# Fitting a minibinder to the loops of a DUF2141 protein

The surface covered by this binder consists mostly of loops, rich in leucine and aromatic side chains, beside a small stretch of strand. It belongs to a DUF2141 domain-containing protein from Alphaproteobacteria.

Target: MKFSRNAVFLLVLLNSTLAIAENLTVKVVGISKAVGNVHIALYNDSSHFPKREGMLEKAIVPVRNQTVTWVFRNLSEGHYAVATYHDANGDHEFNQGFLGLPLEDYGFSMDATGFLSAPDFSDAAFTISGLDRTIIIDLDP

Starting binder: SEEEEIEEKVEEYFEKNPDNLRNILMVMGQFLPEPSILRFLKRLLARYPGNERVRAAYERLARRLQ

A model of the two together, with the target as the first chain:
């Protein structure tokens, strides 16, 4: 029994779809000074969010103006959250003052905020499902 | 006391950085019991009666503690 070469090509085309690696574009806006870097941390799980130990991926993006953009590539479908801060002095640390008071601007996906605490993962979470996604985090809301 | 020292430093910081109430409250939540934070917010609201963020935070915490 012979398959037509055209029929084989057609079957290959029909079966070669939808293994799409999804991309997340993160736009950080409201950056107070065009200096230093923006740190962007990606999370896919509530454990240790938003601490360093919980990071799935991270990016450090030089600031040239009041906006930075970063793309996380090849993400599986799932629930994600992003935490970000502006490292204005370039020391690669989230600088804090007395009692741990944040000295640098920071923000979370979905405009998540806490009350007397950092926000929970569920407050910052969004879904990646079948399509590329863009989120915006404003450091000066 | 240690609580009074924290409250004094936080109030001084708020005076210089009034838009940063969220961070102030996050820090206070780590070190102070909520009734103490409520008293602080009440004092802050008396000093800054037109500050809607202070008022909202005070009312939110007051409801939580009822």
């Amino acid at each position: 029994m012979k398959f037509s070469r055209n029929a084989v090509f057609l079957l290959v085309l029909l079966n070669s779809t939808l293994a799409i690696a999804e991309n997340l574009t993160v736009k950080v806006v409201g950056i107070s000074k065009a200096v230093g870097n923006v740190h962007i941390a990606l999370y896919n799980d509530s454990s240790h969010f938003p601490k360093r130990e919980g990071m799935l991926e991270k990016a450090i993006v030089p600031v040239r103006n009041q906006t930075v953009t970063w793309v996380f590539r090849n993400l599986s479908e799932g629930h994600y959250a992003v935490a970000t801060y502006h490292d204005a002095n370039g020391d690669h640390e989230f600088n804090q003052g007395f009692l741990g008071l944040p000295l640098e601007d920071y923000g979370f996906s979905m405009d998540a905020t806490g009350f007397l605490s950092a926000p929970d993962f569920s407050d910052a979470a969004f879904t990646i499902s079948g399509l590329d996604r863009t989120i915006i985090i404003d450091l000066d809301p | 006391s240690e609580e009074e020292e924290i409250e004094e430093k936080v109030e001084e910081y708020f005076e210089k950085n009034p838009d940063n109430l969220r961070n102030i409250l996050m820090v206070m939540g780590q070190f102070l019991p909520e009734p103490s934070i409520l008293r602080f917010l009440k004092r802050l609201l008396a000093r800054y009666p037109g500050n809607e963020r202070v008022r909202a935070a005070y009312e939110r915490l007051a409801r939580r503690l009822q």

All structures and outcomes here are computed rather than measured, so real binding may differ.

The binder has 66 residues, so every higher number below belongs to the target. Its helix 1 lies against the target's Phe98, Leu99 and Leu101. Helix 2 spans the site from that loop past Tyr106 to Leu116, helix 3 meets Leu116, and helix 4 covers Phe115. Each round mutates the running best, initially the starting binder.

## The hydrophobic loops

Round 1. What does R64W do in helix 4?

Prediction: It destabilizes the complex. The binder's Arg64 rests against the target's Phe115. Tryptophan might seem a natural partner for that ring, but the variant has no reliable pose to explain the loss.

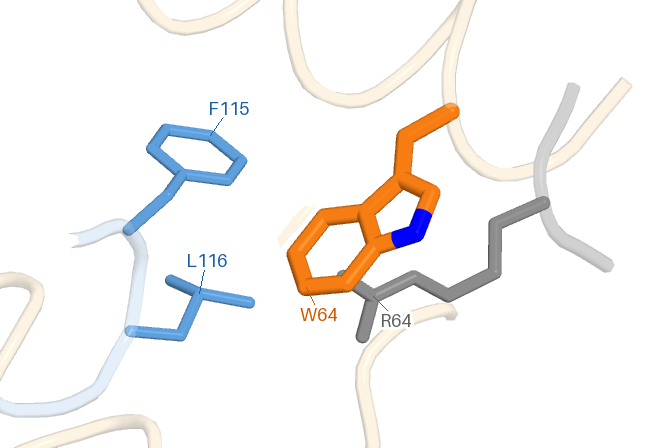
R64W, with the old side chain gray, the new one orange, and target Phe115 and Leu116 blue. Each close-up shows one of several predicted models, with close polar atoms joined by dashes; the description keeps to bonds found in a majority of the models.

Round 2. How does V27E fare in helix 2?

Prediction: Binding diminishes. Val27 touches the target's Leu99 and Leu101, while the variant's placement is uncertain. A charge probably suits these oily neighbors poorly.

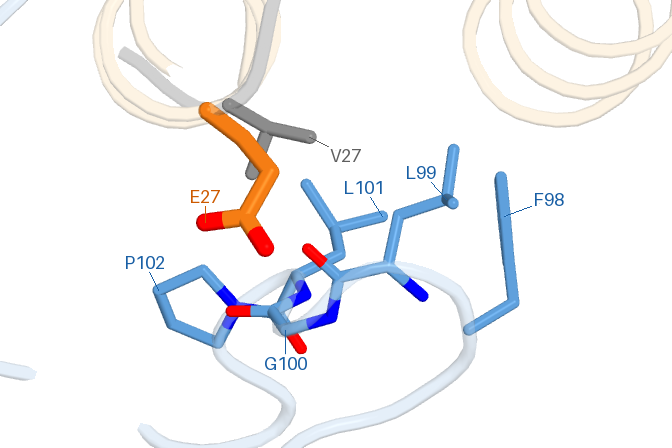
V27E laid onto the earlier pose, near target Leu99 and Leu101.

Round 3. What follows from G29I, also in helix 2?

Prediction: It is severely damaging. Gly29 only grazes the target's Leu116, and isoleucine yields no dependable pose. There may be no room for a branched side chain.

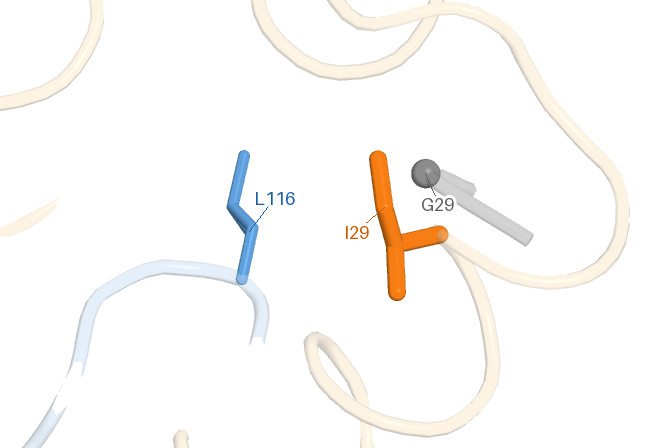
G29I beside target Leu116.

Round 4. Does I6L in helix 1 make a difference?

Prediction: It is tolerated, without gain, and is not kept. Position 6 trades the target's Leu99 for Phe98 as the binder shifts, and the binder's Tyr13 moves from Leu101 to Leu103.

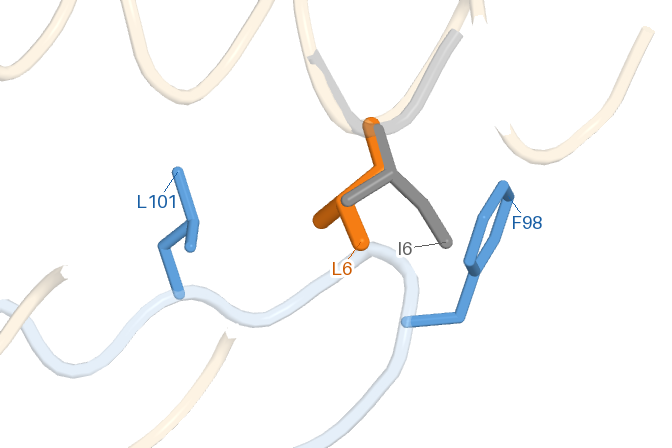
I6L near target Phe98 and Leu101, with the old binder laid onto the new pose.

Round 5. What about I37M in helix 3?

Prediction: The complex is destabilized. Ile37 sits against the target's Leu116, whereas the variant cannot be placed confidently. Flexible methionine may offer a less firm surface.

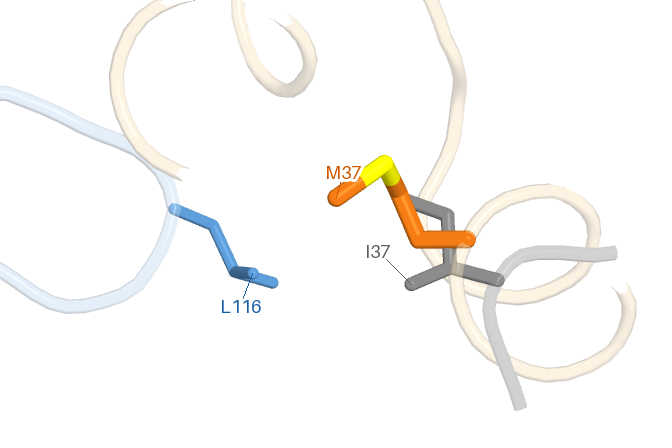
I37M beside target Leu116.

Round 6. How does helix 1 take I6E+V10T?

Prediction: Binding is essentially unchanged, so the running best stays. Glu6 gives up the target's Leu99, while Thr10 meets Phe98, which valine only brushed. The binder shifts, and new helix 2 contacts with Tyr106 and Phe108 may compensate.

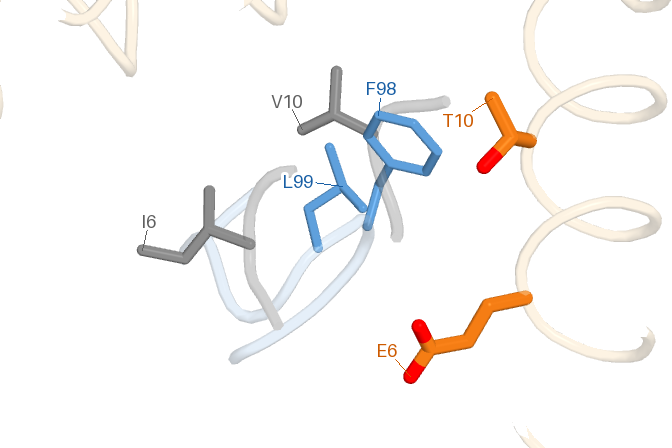
I6E+V10T near target Phe98 and Leu99, with the old binder laid onto the new pose.

## The central helix and the Phe115 flank

Round 7. What happens with N23H+A57P, in helices 2 and 4?

Prediction: The pair is tolerated but not adopted. In a shifted pose, His23 still touches the target's Tyr106 but lacks asparagine's hydrogen bond to it and contact with Pro102. Pro57, like alanine, only skims Phe115.

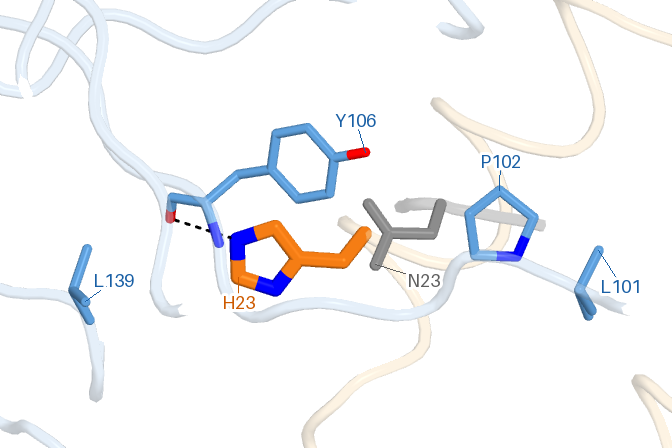
N23H near target Pro102 and Tyr106.

Round 8. What is the effect of L25F in helix 2?

Prediction: It diminishes binding. Leu25 nestles against the target's Leu116, and no trustworthy pose emerges with phenylalanine. The larger, rigid ring may crowd this spot.

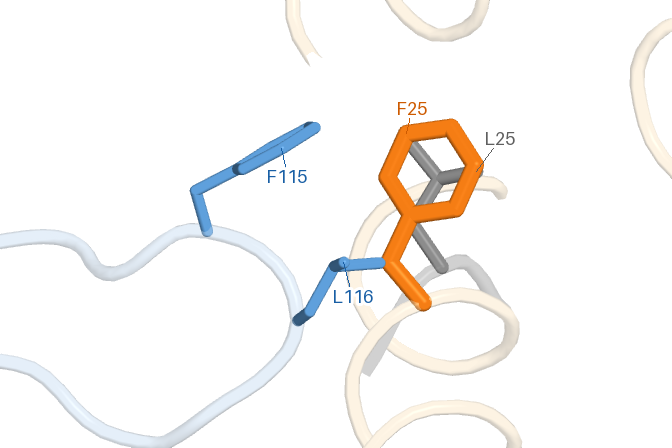
L25F beside target Phe115 and Leu116.

Round 9. How does V10T+R60F, in helices 1 and 4, compare?

Prediction: It is damaging. Val10 brushes the target's Phe98 and Arg60 lies against Phe115, but the variant's contacts are uncertain. Since V10T is tolerated in round 6, suspicion falls on R60F, though neither is tested alone.

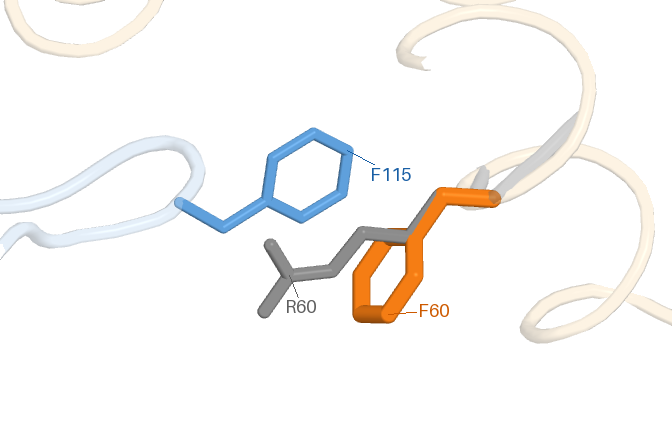
R60F laid onto the earlier pose, beside target Phe115.

Round 10. What does M26I do in the middle of helix 2?

Prediction: It boosts binding and gives a new running best. Methionine touches the target's Pro102, Ser117 and Ala118; isoleucine keeps Ser117 and picks up Gly114. These contacts alone do not explain the gain.

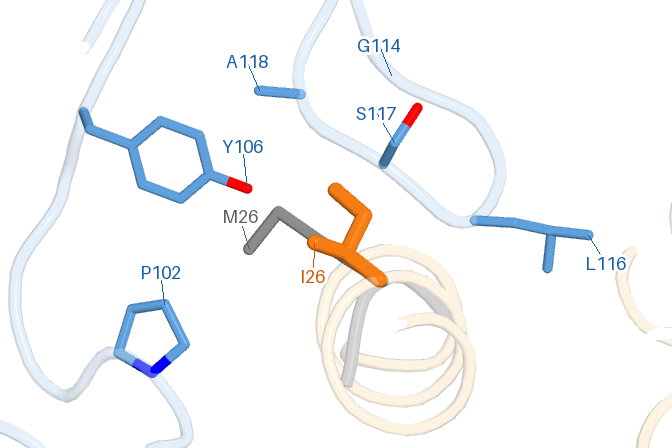
M26I among target Pro102, Gly114, Ser117 and Ala118.

Round 11. With Ile26 in place, what comes of N23H+R60L?

Prediction: The complex is strongly destabilized. Asn23 hydrogen-bonds to the target's Tyr106 and Arg60 covers Phe115, while the variant has no credible pose. N23H is tolerated in round 7, so losing Arg60 is again a plausible but unproven cause.

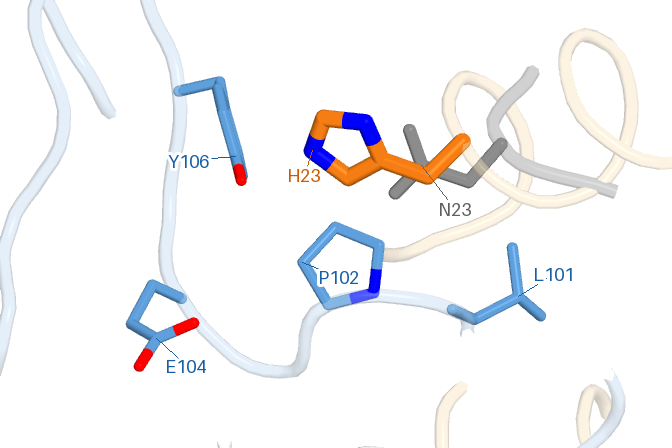
N23H near target Pro102, Glu104 and Tyr106.

## The loop from Phe98 to Leu103

Round 12. Does K9R in helix 1 matter?

Prediction: It is neutral and is not carried forward. Both long, positive side chains lean on the target's Phe98. Elsewhere, the binder's Ile26 loses touch with Gly114 at no evident cost.

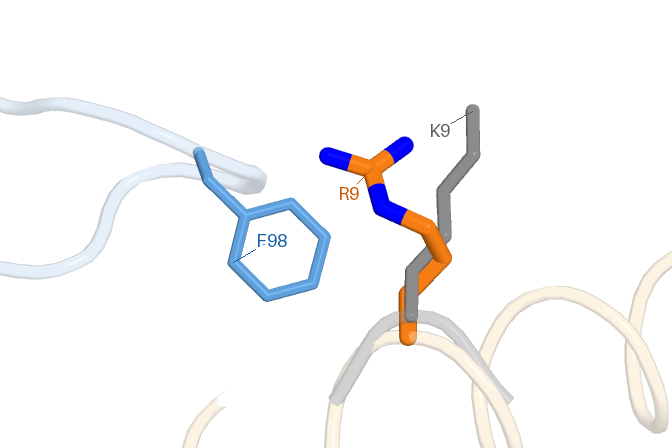
K9R beside target Phe98.

Round 13. How does helix 2 respond to R22S+V27L?

Prediction: Binding diminishes sharply. Ser22 loses arginine's contact with the target's Thr113, and Leu27 meets Leu103 instead of Leu99 and Leu101. The binder shifts, parting its Lys9 from Phe98. Either mutation could be responsible.

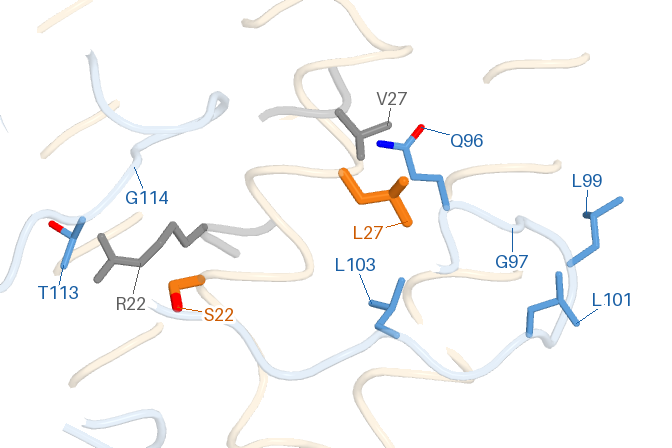
R22S+V27L near target Leu99, Leu101, Leu103 and Thr113.

Round 14. And V27D on its own?

Prediction: It is highly damaging. Valine's packing against the target's Leu99 and Leu101 gives way to an uncertain pose. As in round 2, a carboxylate probably pays a price for shedding water beside leucines.

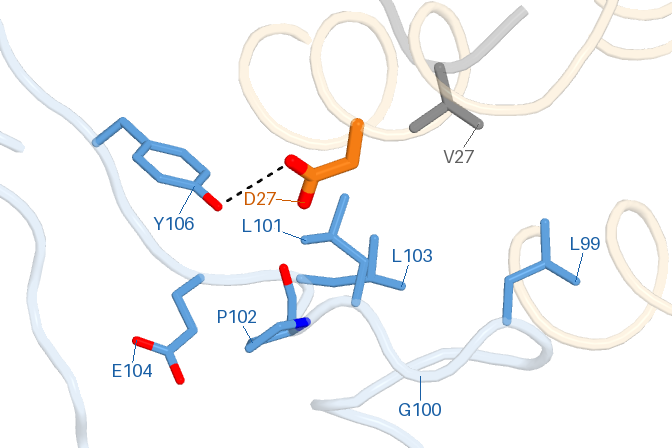
V27D near target Leu99, Leu101 and Leu103.

## Around Tyr106

Round 15. What results from N20Y+I26Y, in helix 2 and the loop before it?

Prediction: The pair stabilizes the complex and joins the running best. Asn20 has no steady partner, whereas Tyr20 hydrogen-bonds to the target's Asp105 and lies against it and Pro141. Tyr26 keeps Ser117 and trades Gly114 for Tyr106 and Ala118. Either ring may help by extending the interface.

Elsewhere, the binder's Tyr13 gains a hydrogen bond to the Leu103 backbone, Asn23 loses its bond to Tyr106, and Val27 leaves Leu101.

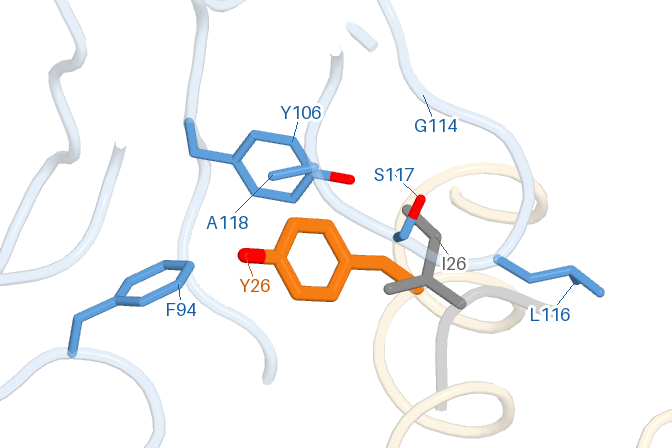
I26Y among target Tyr106, Ser117 and Ala118.

Round 16. Where does Y26H+R60K, in helices 2 and 4, lead?

Prediction: Binding is diminished. His26 retains the target's Ser117 and Ala118 but replaces packing against Tyr106 with a hydrogen bond. Lys60 still meets Phe115, and the binder's Val27 loses Leu99. Either smaller side chain may cover its partner less well.

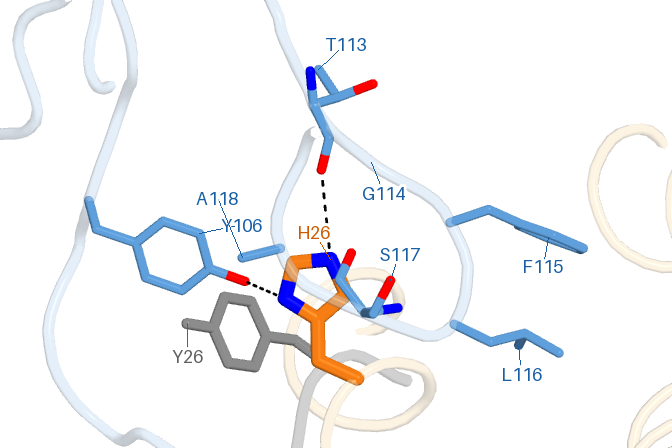
Y26H among target Tyr106, Ser117 and Ala118.

Round 17. What do we get from I6K+N23H, in helices 1 and 2?

Prediction: The combination is advantageous and becomes the running best. Position 6 moves from the target's Leu99 to Phe98, while the binder's Val10 takes up Leu99. His23 keeps Leu103 and Tyr106, gives up a hydrogen bond to the Glu104 backbone, and reaches Pro141. Histidine may suit the new tyrosine neighbors, but its effect cannot be separated from that of Lys6.

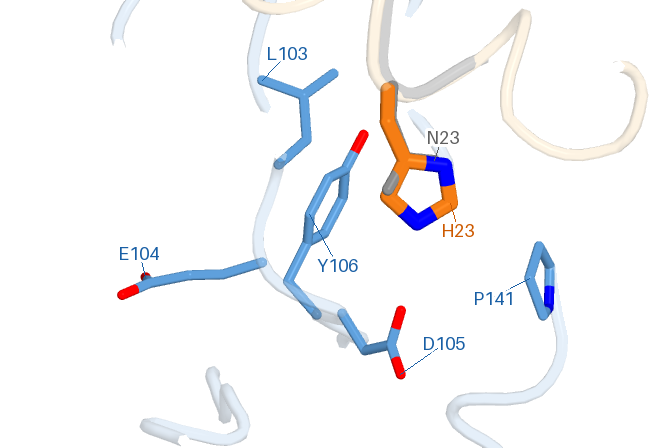
N23H among target Leu103, Glu104, Tyr106 and Pro141.

Round 18. How does R22I+L25W play out in helix 2?

Prediction: It greatly destabilizes the complex. Arg22 now hydrogen-bonds to the target's Tyr106 and touches Thr113, while Leu25 meets Leu116. The variant has no reliable placement. Isoleucine's side chain cannot make that bond, and tryptophan may be too bulky.

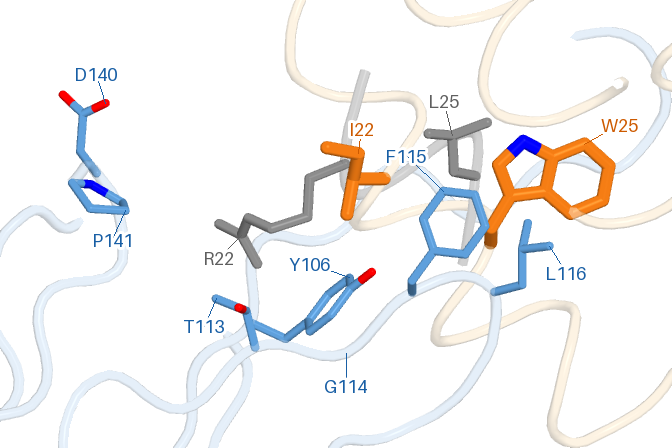
R22I+L25W near target Tyr106, Thr113 and Leu116.

## The whole interface

The best design comes from round 17. It carries I6K+N20Y+N23H+M26Y and is predicted to bind far better than the start, with a confidently modelled interface.

Final binder: SEEEEKEEKVEEYFEKNPDYLRHILYVMGQFLPEPSILRFLKRLLARYPGNERVRAAYERLARRLQ

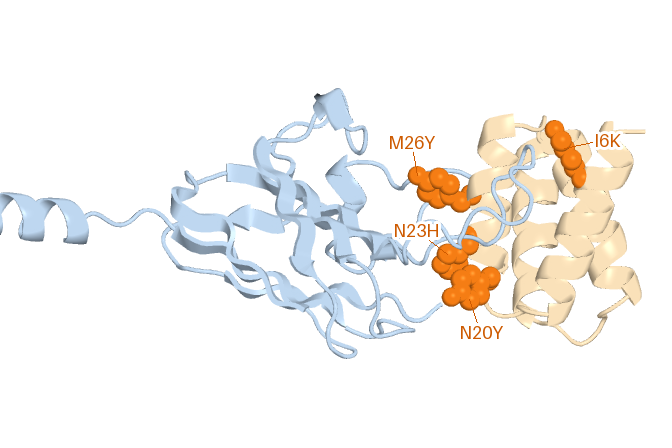
The final complex, with the target pale blue, the binder pale orange, and side chains that differ from the start as orange spheres.

The predictions favor rings that can also hydrogen-bond around the target's Leu103, Asp105, Tyr106 and Pro141. The binder supplies Tyr13, Tyr20, His23 and Tyr26, with Arg22 bonding to Tyr106. Near the target's Leu116, they favor keeping aliphatic Leu25 and Ile37 and tiny Gly29. Over Phe115, they favor the binder's long Arg60 and Arg64 alongside Leu61. Binder positions 6, 9 and 10, near Phe98 and Leu99, appear more forgiving.

The predictions argue against acids at binder position 27, extra bulk at 25 or 29, and methionine at 37. They also discourage swapping the interface arginines for hydrophobic residues, although for positions 22 and 60 that evidence comes only from paired mutations.